Mutations in a minibinder against a Bacillota ABC transporter ATP-binding protein

Target sequence: MRRNRLAERYYTDRARISRTEDYETTYGETRLQPDLLIYDGVPCRISQKVLAVNGQTETTNRIAYETKLFLSSQYKIKQGDKIAVTRGLSTRLYTAGEPFLYADHQEISLQRKDNA

Starting binder sequence: SDYEEEELEREVREVVEKYPAVKFLYGLRPGPNGLNLLFDVEPSEISQRELARFLIEVKKIAKKYAEYFFNPDEPGAGIEIHLLSLWDDEENQ

Backbone model:
């Protein structure tokens, strides 16, 4: 198997991407288009990118992670997009960071949306 | 090169064998200079201390091979470590 095909084999999560966009009325007023659905059912994978592993402590979390999303670069994601990621029966809501584009895929830093 | 990548993966598999909760899935080349090491981790079968020890060992291997996967003029390219089964809202101990 080619290495890129194996990576897509792990895209077992699904994403729903939506965007709030401003638009301007004919009278110059700015309005919001909230929660515009951009893509649905996007094959993807959540990962935890290891940033740092500090010296050992007995009981504290010493591993720093960045939550990353892997998906095809065919999808045009913008920083600030709302991304709902489903894995099995669980769904979590994120805000997209700036995408990093490669030839066949992209990696997007995700921030967990505040529930409050 | 392909040889150095194969040797790196061999060393990584030797480390993984010491940690039953960890599976090495795959080395992914996202571009010409980078390598992502992808792991599954069963969080109920490994402590944070053991997981940190595993990651320290893998980072040492990654450092050993860093010159083969980095452009020395682009310090952001390189070897990354990714854990694919973890969610970000699990409480850390």
């Amino acid at each position: 198997m080619r290495r890129n095909r194996l990576a897509e084999r792990y895209y077992t999560d699904r994403a729903r991407i939506s965007r709030t966009e401003d638009y301007e009325t004919t009278y110059g007023e700015t309005r919001l288009q909230p929660d515009l659905l951009i893509y649905d059912g996007v094959p993807c994978r959540i990962s935890q990118k290891v940033l740092a592993v500090n010296g050992q402590t007995e009981t504290t979390n010493r591993i720093a992670y960045e939550t990353k999303l892997f998906l095809s670069s065919q999808y045009k994601i913008k920083q600030g997009d709302k991304i709902a990621v489903t894995r099995g029966l669980s769904t979590r809501l994120y805000t997209a960071g700036e995408p990093f584009l490669y030839a066949d895929h992209q990696e997007i830093s995700l921030q967990r949306k505040d529930n409050a | 090169s392909d040889y150095e990548e194969e040797e790196l993966e061999r060393e990584v598999r030797e480390v993984v064998e010491k940690y039953p909760a960890v599976k090495f899935l795959y080395g992914l080349r996202p571009g010409p200079n980078g390598l992502n090491l992808l792991f599954d981790v069963e969080p109920s079968e490994i402590s944070q201390r053991e997981l940190a020890r595993f990651l320290i060992e893998v980072k040492k291997i990654a450092k050993k091979y860093a010159e083969y996967f980095f452009n020395p003029d682009e310090p952001g390219a390189g070897i990354e470590i990714h854990l694919l089964s973890l969610w970000d809202d699990e409480e850390n101990q």

All structures and binding effects described here are computed predictions, and none has been measured.

1. Does H82T/L83Q/D88Q weaken predicted binding? Yes, greatly, so the starting design remains the incumbent. The binder's His82 hydrogen-bonds to target Ser47, its Leu83 pairs backbones with target Gln48 and rests against Val50, and its Asp88 forms salt bridges to target Arg92 and Arg112. The replacements lose these interactions and the pose shifts, with no single mutation identifiable as the cause.

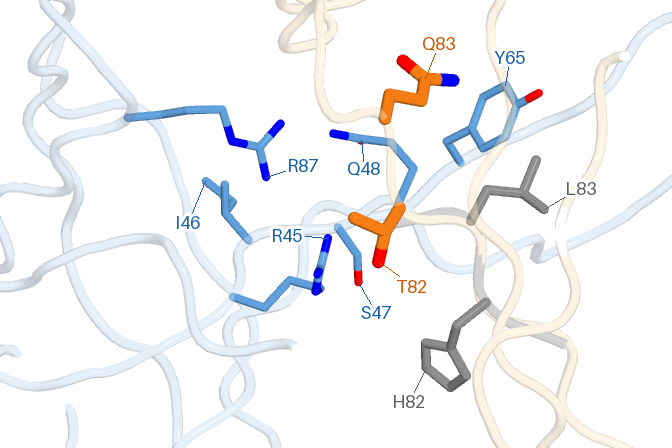
H82T/L83Q near target Ser47, Gln48 and Tyr65, with the old binder overlaid on the new pose, old side chains gray, new ones orange and target residues blue. In every panel, a dashed line is a polar contact in that particular model; a bond that most other predictions lack is treated as absent in the text.

2. Say whether L28F/D40R/L84I raises predicted binding. It doesn't; binding is about flat, and the incumbent stays. The binder's Phe28 reaches target Phe70 and His105, while its positions 40 and 84 lose a salt bridge and a backbone hydrogen bond to target Arg45. Gains may offset losses.

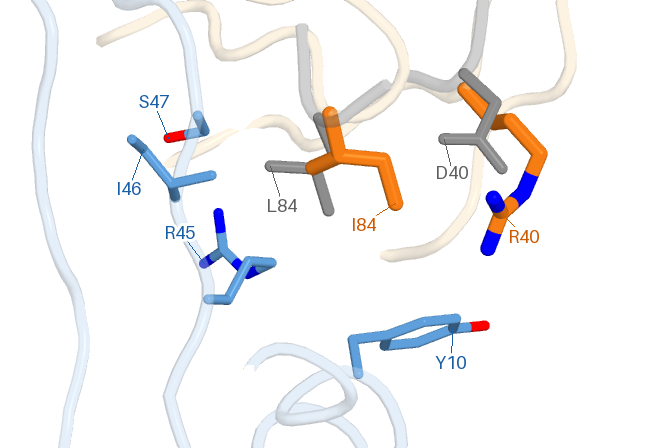
L84I and D40R near target Tyr10, Arg45 and Ser47.

3. Is complex formation predicted to be favoured or disfavoured by E5S/L83T? Disfavoured. Binder position 5 loses its salt bridge to target Arg3. On the binder's second strand, Thr83 keeps the backbone pairing but lacks leucine's nonpolar reach to target Val50 and Tyr65, a plausible cost.

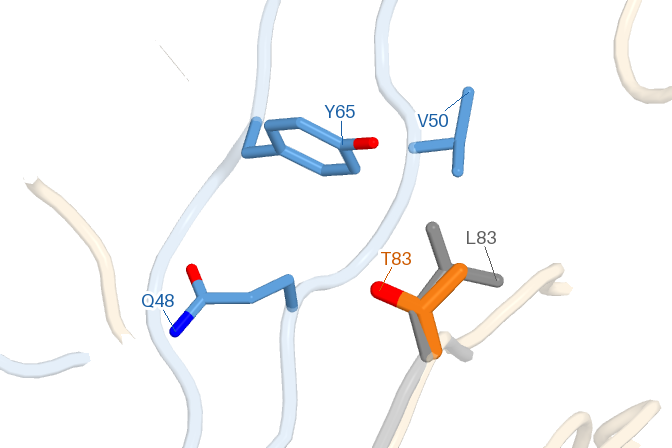
L83T beside target Gln48, Val50 and Tyr65.

4. Does L28W/E80R/L83T make this a weaker binder in the model? Yes, much weaker. The binder's Trp28 finds target Phe70 and His105, but its Thr83 again misses target Val50. On the same strand, Arg80 replaces a salt bridge to target Lys49 with a meeting of positive charges, which probably adds to the loss.

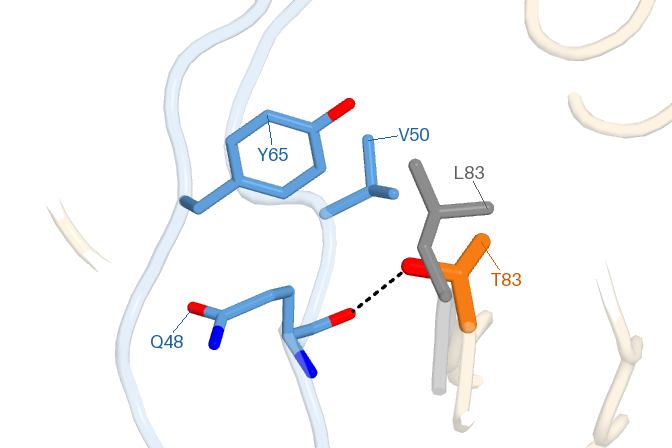
L83T with target Gln48, Val50 and Tyr65.

5. Say whether G31Y/D89Q raises predicted binding. It doesn't; it lowers it. Binder loop position 31 only grazes target Tyr102 with either residue. Neutral Gln89, in the binder's tail, gives up aspartate's salt bridge to target Arg92, which seems the likelier cause.

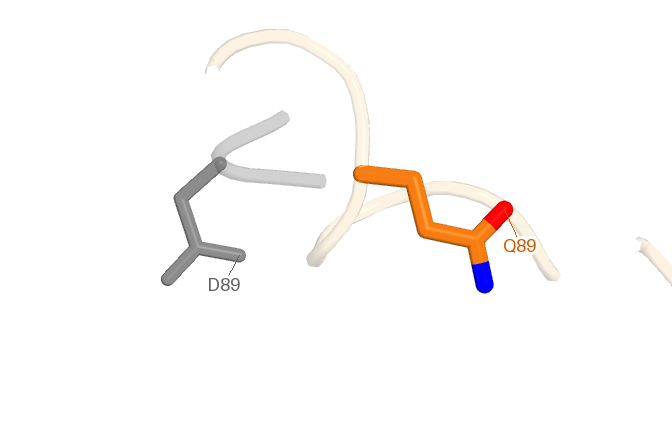
D89Q, with the old binder overlaid on the new pose and no target residue close enough to draw.

6. Does the model favour or disfavour complex formation with L25R/S85D? It disfavours it. The binder's Asp85 adds a salt bridge to target Arg45, but its loop position 25 loses leucine's contact with target Tyr10, and its Leu84 leaves target Ser47. The added charge pair apparently fails to compensate.

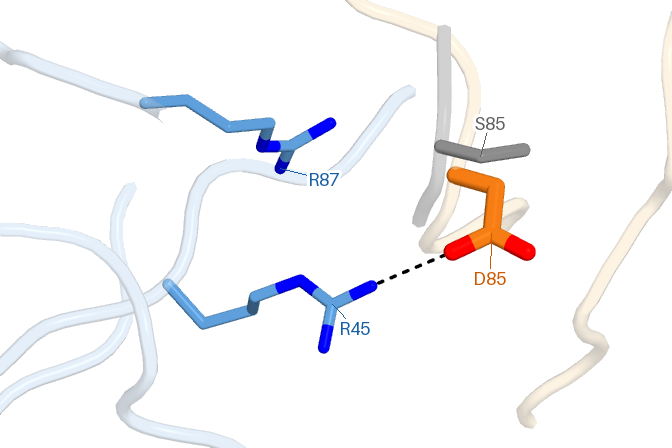
S85D with target Arg45 and Arg87.

7. Does E5L/N36R/E91L weaken predicted binding? No, it strengthens it, and this candidate becomes the incumbent, carrying all three mutations forward. On the binder's first strand, Arg36 turns a hydrogen bond with target Glu107 into a salt bridge. In its tail, Leu91 settles against target Gln48 and Tyr65, where glutamate had no lasting contact. These gains may outweigh the salt bridge that binder position 5 loses with target Arg3, though the pose also shifts and the credit cannot be divided.

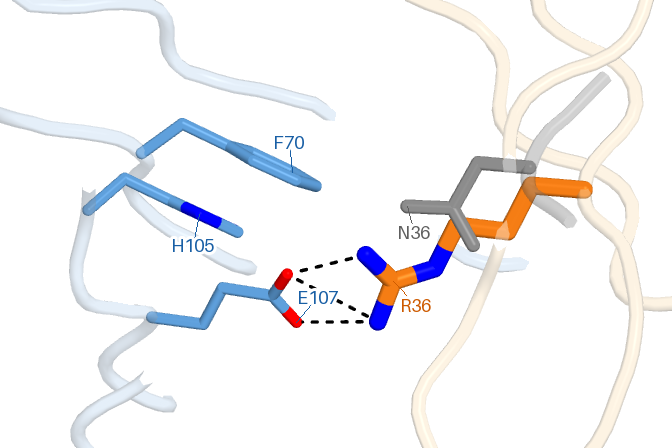
N36R near target Phe70, His105 and Glu107.

8. Say whether I56Y/E80D/L83K raises predicted binding over the new incumbent. It doesn't; it lowers it sharply. The binder's Asp80 still pairs with target Lys49, but its helical Tyr56 hardly reaches target Val53. Its Lys83 loses both the backbone pairing with target Gln48 and the contact with Val50, suggesting that a charge suits this site poorly.

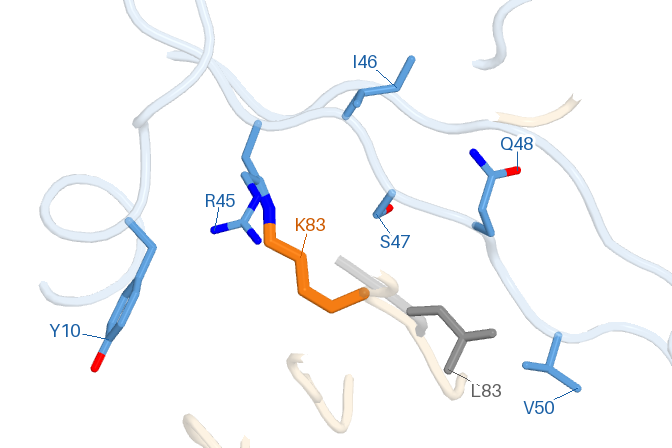
L83K near target Ser47, Gln48 and Val50.

9. Is the modelled complex favoured or disfavoured by L25F/S85R/D88E? Disfavoured. Binder position 25 has no lasting contact before or after. The binder's Arg85 gains a backbone pairing with target Ile46 but brings positive charge close to Arg45. Its Glu88 adds a salt bridge to target Arg92 while losing aspartate's contacts with Tyr65. Either trade could be costly.

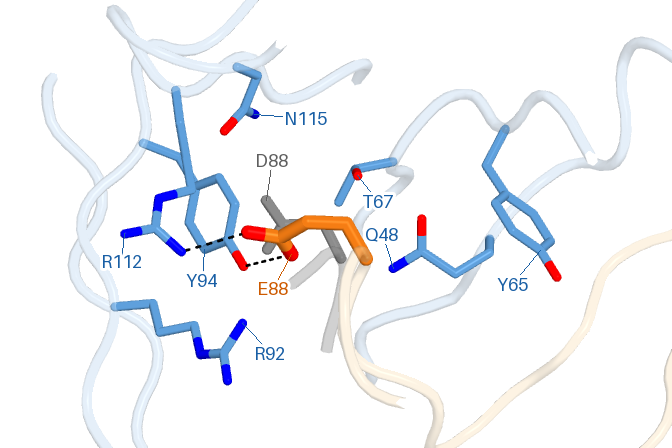
D88E among target Tyr65, Arg92, Tyr94 and Arg112.

10. Does D40V/E80Y/L91V make this a weaker binder in the model? Yes, far weaker. The binder's Val91 keeps leucine's partners, but its Val40 and Tyr80 exchange salt bridges to target Arg45 and Lys49 for nonpolar contacts, and the pose shifts. Packing seems a poor substitute for these charge pairs taken together.

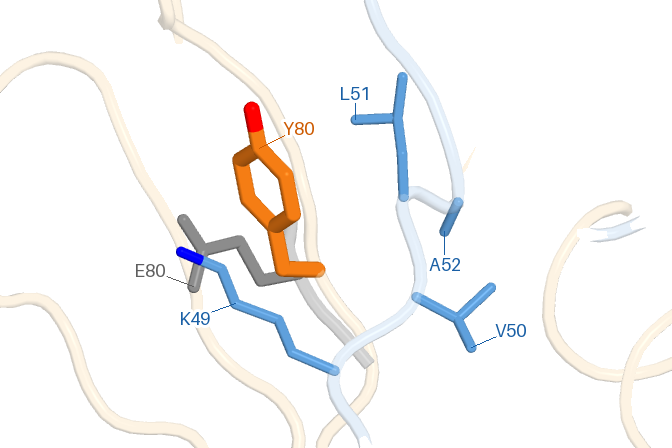
E80Y near target Lys49 and Leu51, with the old binder overlaid on the new pose.

11. Say whether H82E/L83N/S85Q raises predicted binding. It doesn't; it lowers it greatly. The binder's Glu82 gains a salt bridge to target Lys68, but leaves Phe70 and sits near the like-charged Glu107. Its Asn83 loses target Val50, while its Gln85 keeps the backbone hydrogen bond to target Arg87. Reduced nonpolar contact along the strand is a likely contributor.

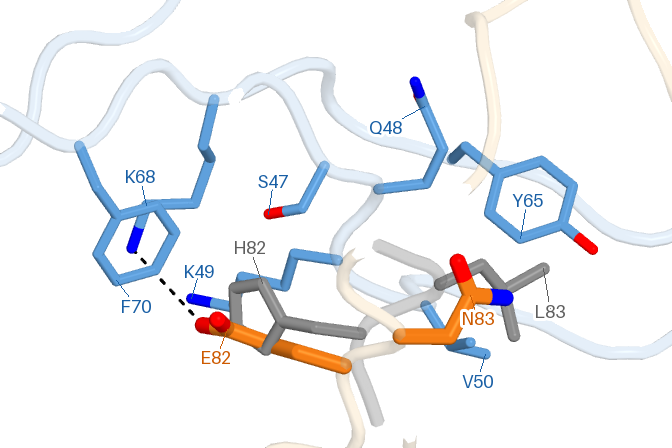
H82E/L83N near target Val50, Lys68 and Phe70.

12. Is complex formation predicted to be favoured or disfavoured by Q48M/L83F/D89N? Strongly disfavoured. In the binder's second helix, Met48 trades a hydrogen bond to the backbone of target Asn61 for contact with Ile63. The binder's Asn89 loses the salt bridges to target Arg92 and Arg112. Its Phe83 retains leucine's contacts, so the lost polar interactions are the more visible explanation.

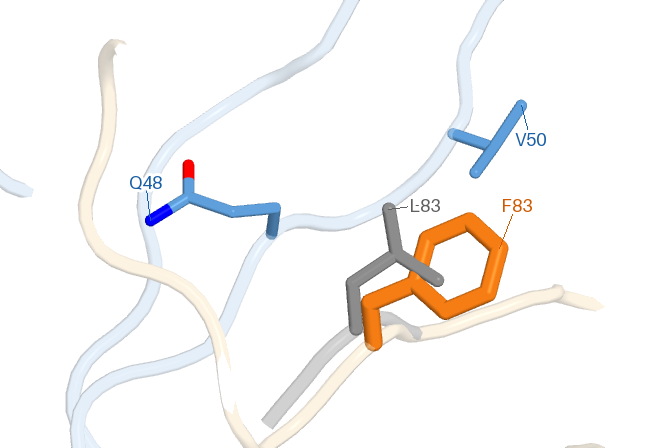
L83F beside target Gln48 and Val50.

13. Does I81L/L84I/D88Y weaken predicted binding? Yes, greatly. The binder's Leu81 keeps its hold on target Val50, while its Ile84 loses the backbone hydrogen bond to target Arg87. Its Tyr88 gives up the salt bridge to target Arg112 and the hydrogen bond to Tyr94. Since L84I also appears in the roughly neutral second candidate, suspicion falls more on D88Y.

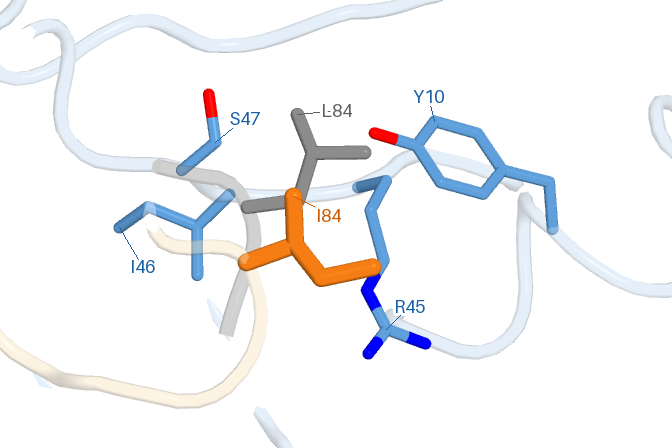
L84I near target Tyr10, Arg45 and Ser47.

14. Say whether L51A/I56L/L83I raises predicted binding. It doesn't; it lowers it sharply. In the binder's second helix, small Ala51 loses target Ile63, and Leu56 moves from target Val53 to Ile63. The binder's Ile83 no longer reaches target Val50. All three replacements are nonpolar, so size and shape appear to matter too.

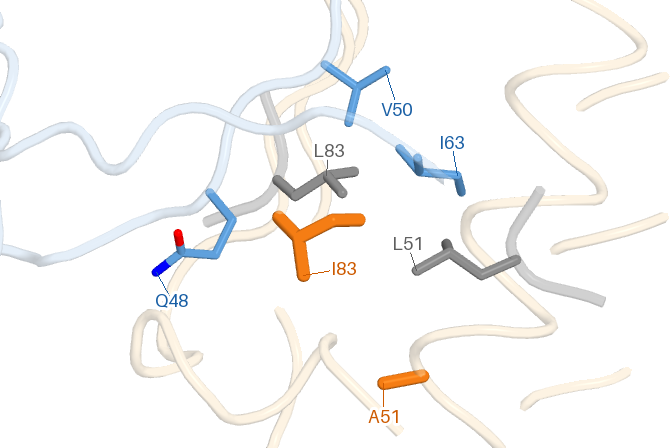
L83I and L51A near target Gln48, Val50 and Ile63.

15. Does the model favour or disfavour complex formation with I81V/S85N? Neither; it is essentially unaffected, and the incumbent stays. The binder's Val81 still pairs with and leans against target Val50, and its Asn85 keeps the backbone hydrogen bond to target Arg87. Preserving these interactions probably explains the tolerance.

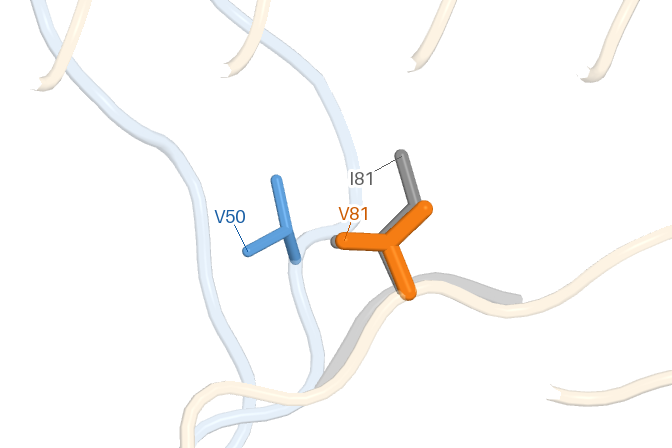
I81V beside target Val50.

16. Does R53H/L55R/E80D make this a weaker binder in the model? Yes, far weaker, and no reliable pose emerges from which to read new contacts. In the incumbent, the binder's Arg53 pairs with target Glu58, its Glu80 with target Lys49, and its Leu55 nestles among target Val50, Val53 and Ile63. Placing arginine in that nonpolar patch may be especially disruptive.

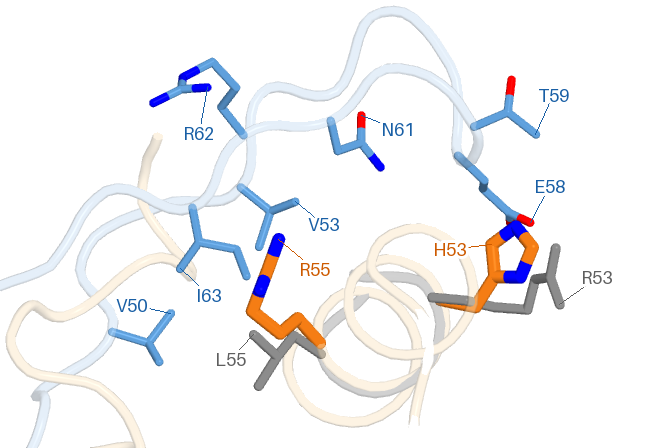
L55R and R53H overlaid on the earlier design's pose, near target Val50, Val53, Glu58 and Ile63.

17. Say whether L51R/L84Y raises predicted binding. It doesn't; it lowers it greatly, and the binder's placement is uncertain. The incumbent's Leu51 covers target Ile63, and its Leu84 lies against target Arg45. A charge at the first site or a bulky ring at the second could interfere, but there are no dependable new contacts to show which.

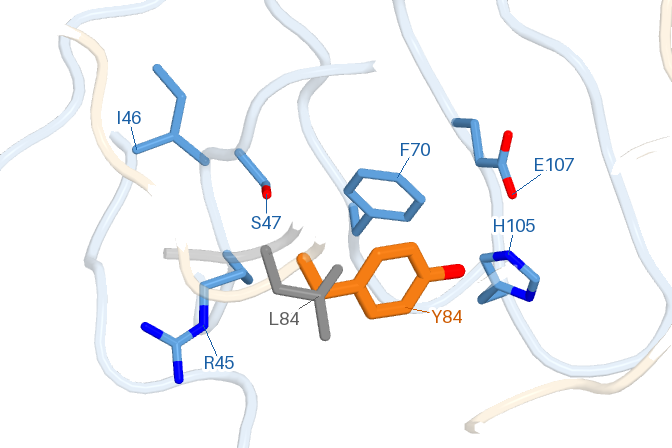
L84Y near target Arg45, Ser47 and Phe70.

18. Is the modelled complex favoured or disfavoured by D40E/H82Y? Favoured, and this candidate becomes the incumbent with both mutations. The binder's Glu40 preserves the salt bridge to target Arg45. Its Tyr82 gives up histidine's hydrogen bond to target Ser47 but lies against Lys68 as well as Lys49 and Phe70. The larger ring may cover the lysines' nonpolar stems better, though neither mutation is tested alone.

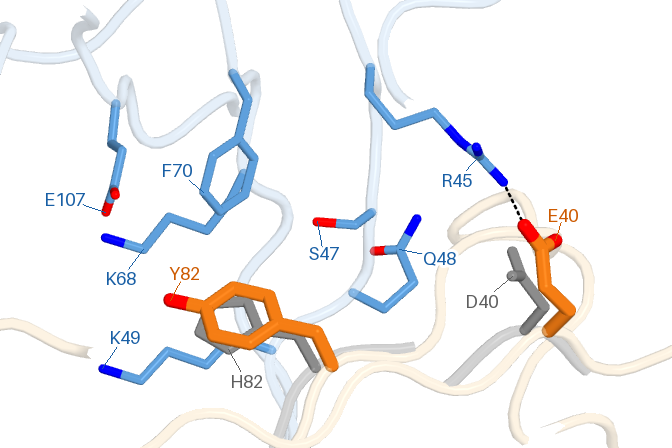
H82Y and D40E near target Arg45, Lys49, Lys68 and Phe70.

19. Does A52I/I56K/E80N weaken predicted binding? Yes, greatly. The binder's Ile52 gains contact with target Ile63, but its Lys56 leaves target Val53 and its neutral Asn80 loses the salt bridge to target Lys49. Those losses probably outweigh the gain.

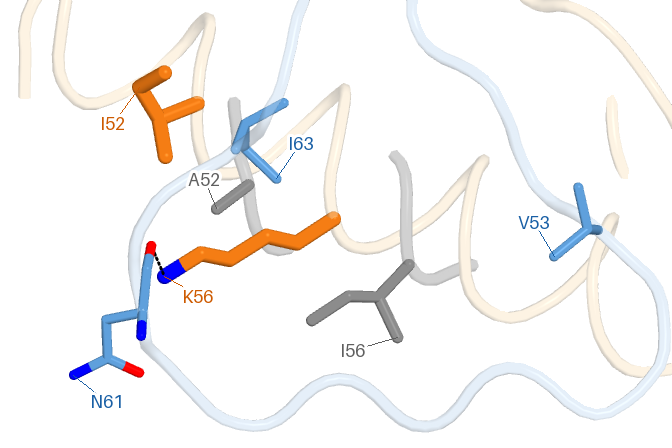
A52I/I56K near target Val53, Asn61 and Ile63.

The best design overall is candidate 18, which carries E5L/N36R/D40E/H82Y/E91L. It is predicted to bind better than the starting design, with a confidently modelled interface.

Final binder sequence: SDYELEELEREVREVVEKYPAVKFLYGLRPGPNGLRLLFEVEPSEISQRELARFLIEVKKIAKKYAEYFFNPDEPGAGIEIYLLSLWDDELNQ

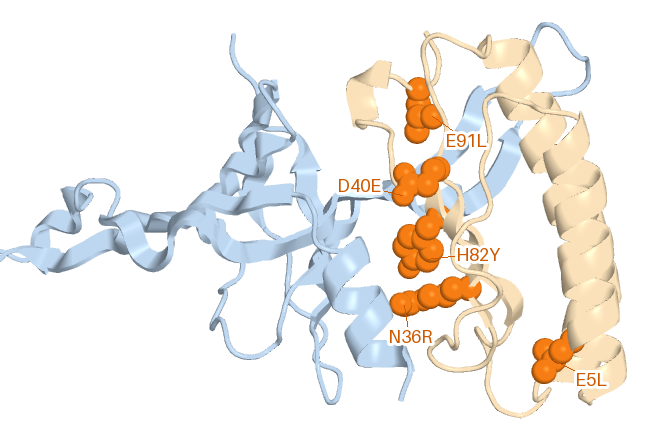
The final complex, with the target pale blue, the binder pale orange and side chains that differ from the start as orange spheres.

The predictions favour a binder whose strand pairs, through Ile81 and Leu83, with the backbone of target Val50 and Gln48. Valine appears tolerated at binder position 81, but every candidate replacing Leu83 fares worse, always alongside other mutations. Between them, binder position 82 suits an aromatic ring facing target Lys49, Lys68 and Phe70. The nonpolar patch of target Val50, Val53 and Ile63 favours the binder's helical Leu51, Leu55 and Ile56. In the tail, the binder's Leu91 covers target Tyr65, and its Trp87, never varied, lies among target Val85, Arg87, Arg92 and Tyr94.

Around this core, the predictions favour complementary charges: binder Arg36 for target Glu107, Glu40 for target Arg45, Glu80 for target Lys49, and Asp88 and Asp89 for target Arg92 and Arg112. They argue against charging or trimming the binder's nonpolar core, neutralising its acids at 80, 88 and 89, or placing positive residues beside target Arg45 and Lys49 through positions 85 and 80. Because the mutations come in groups, each preference for a single position remains an inference.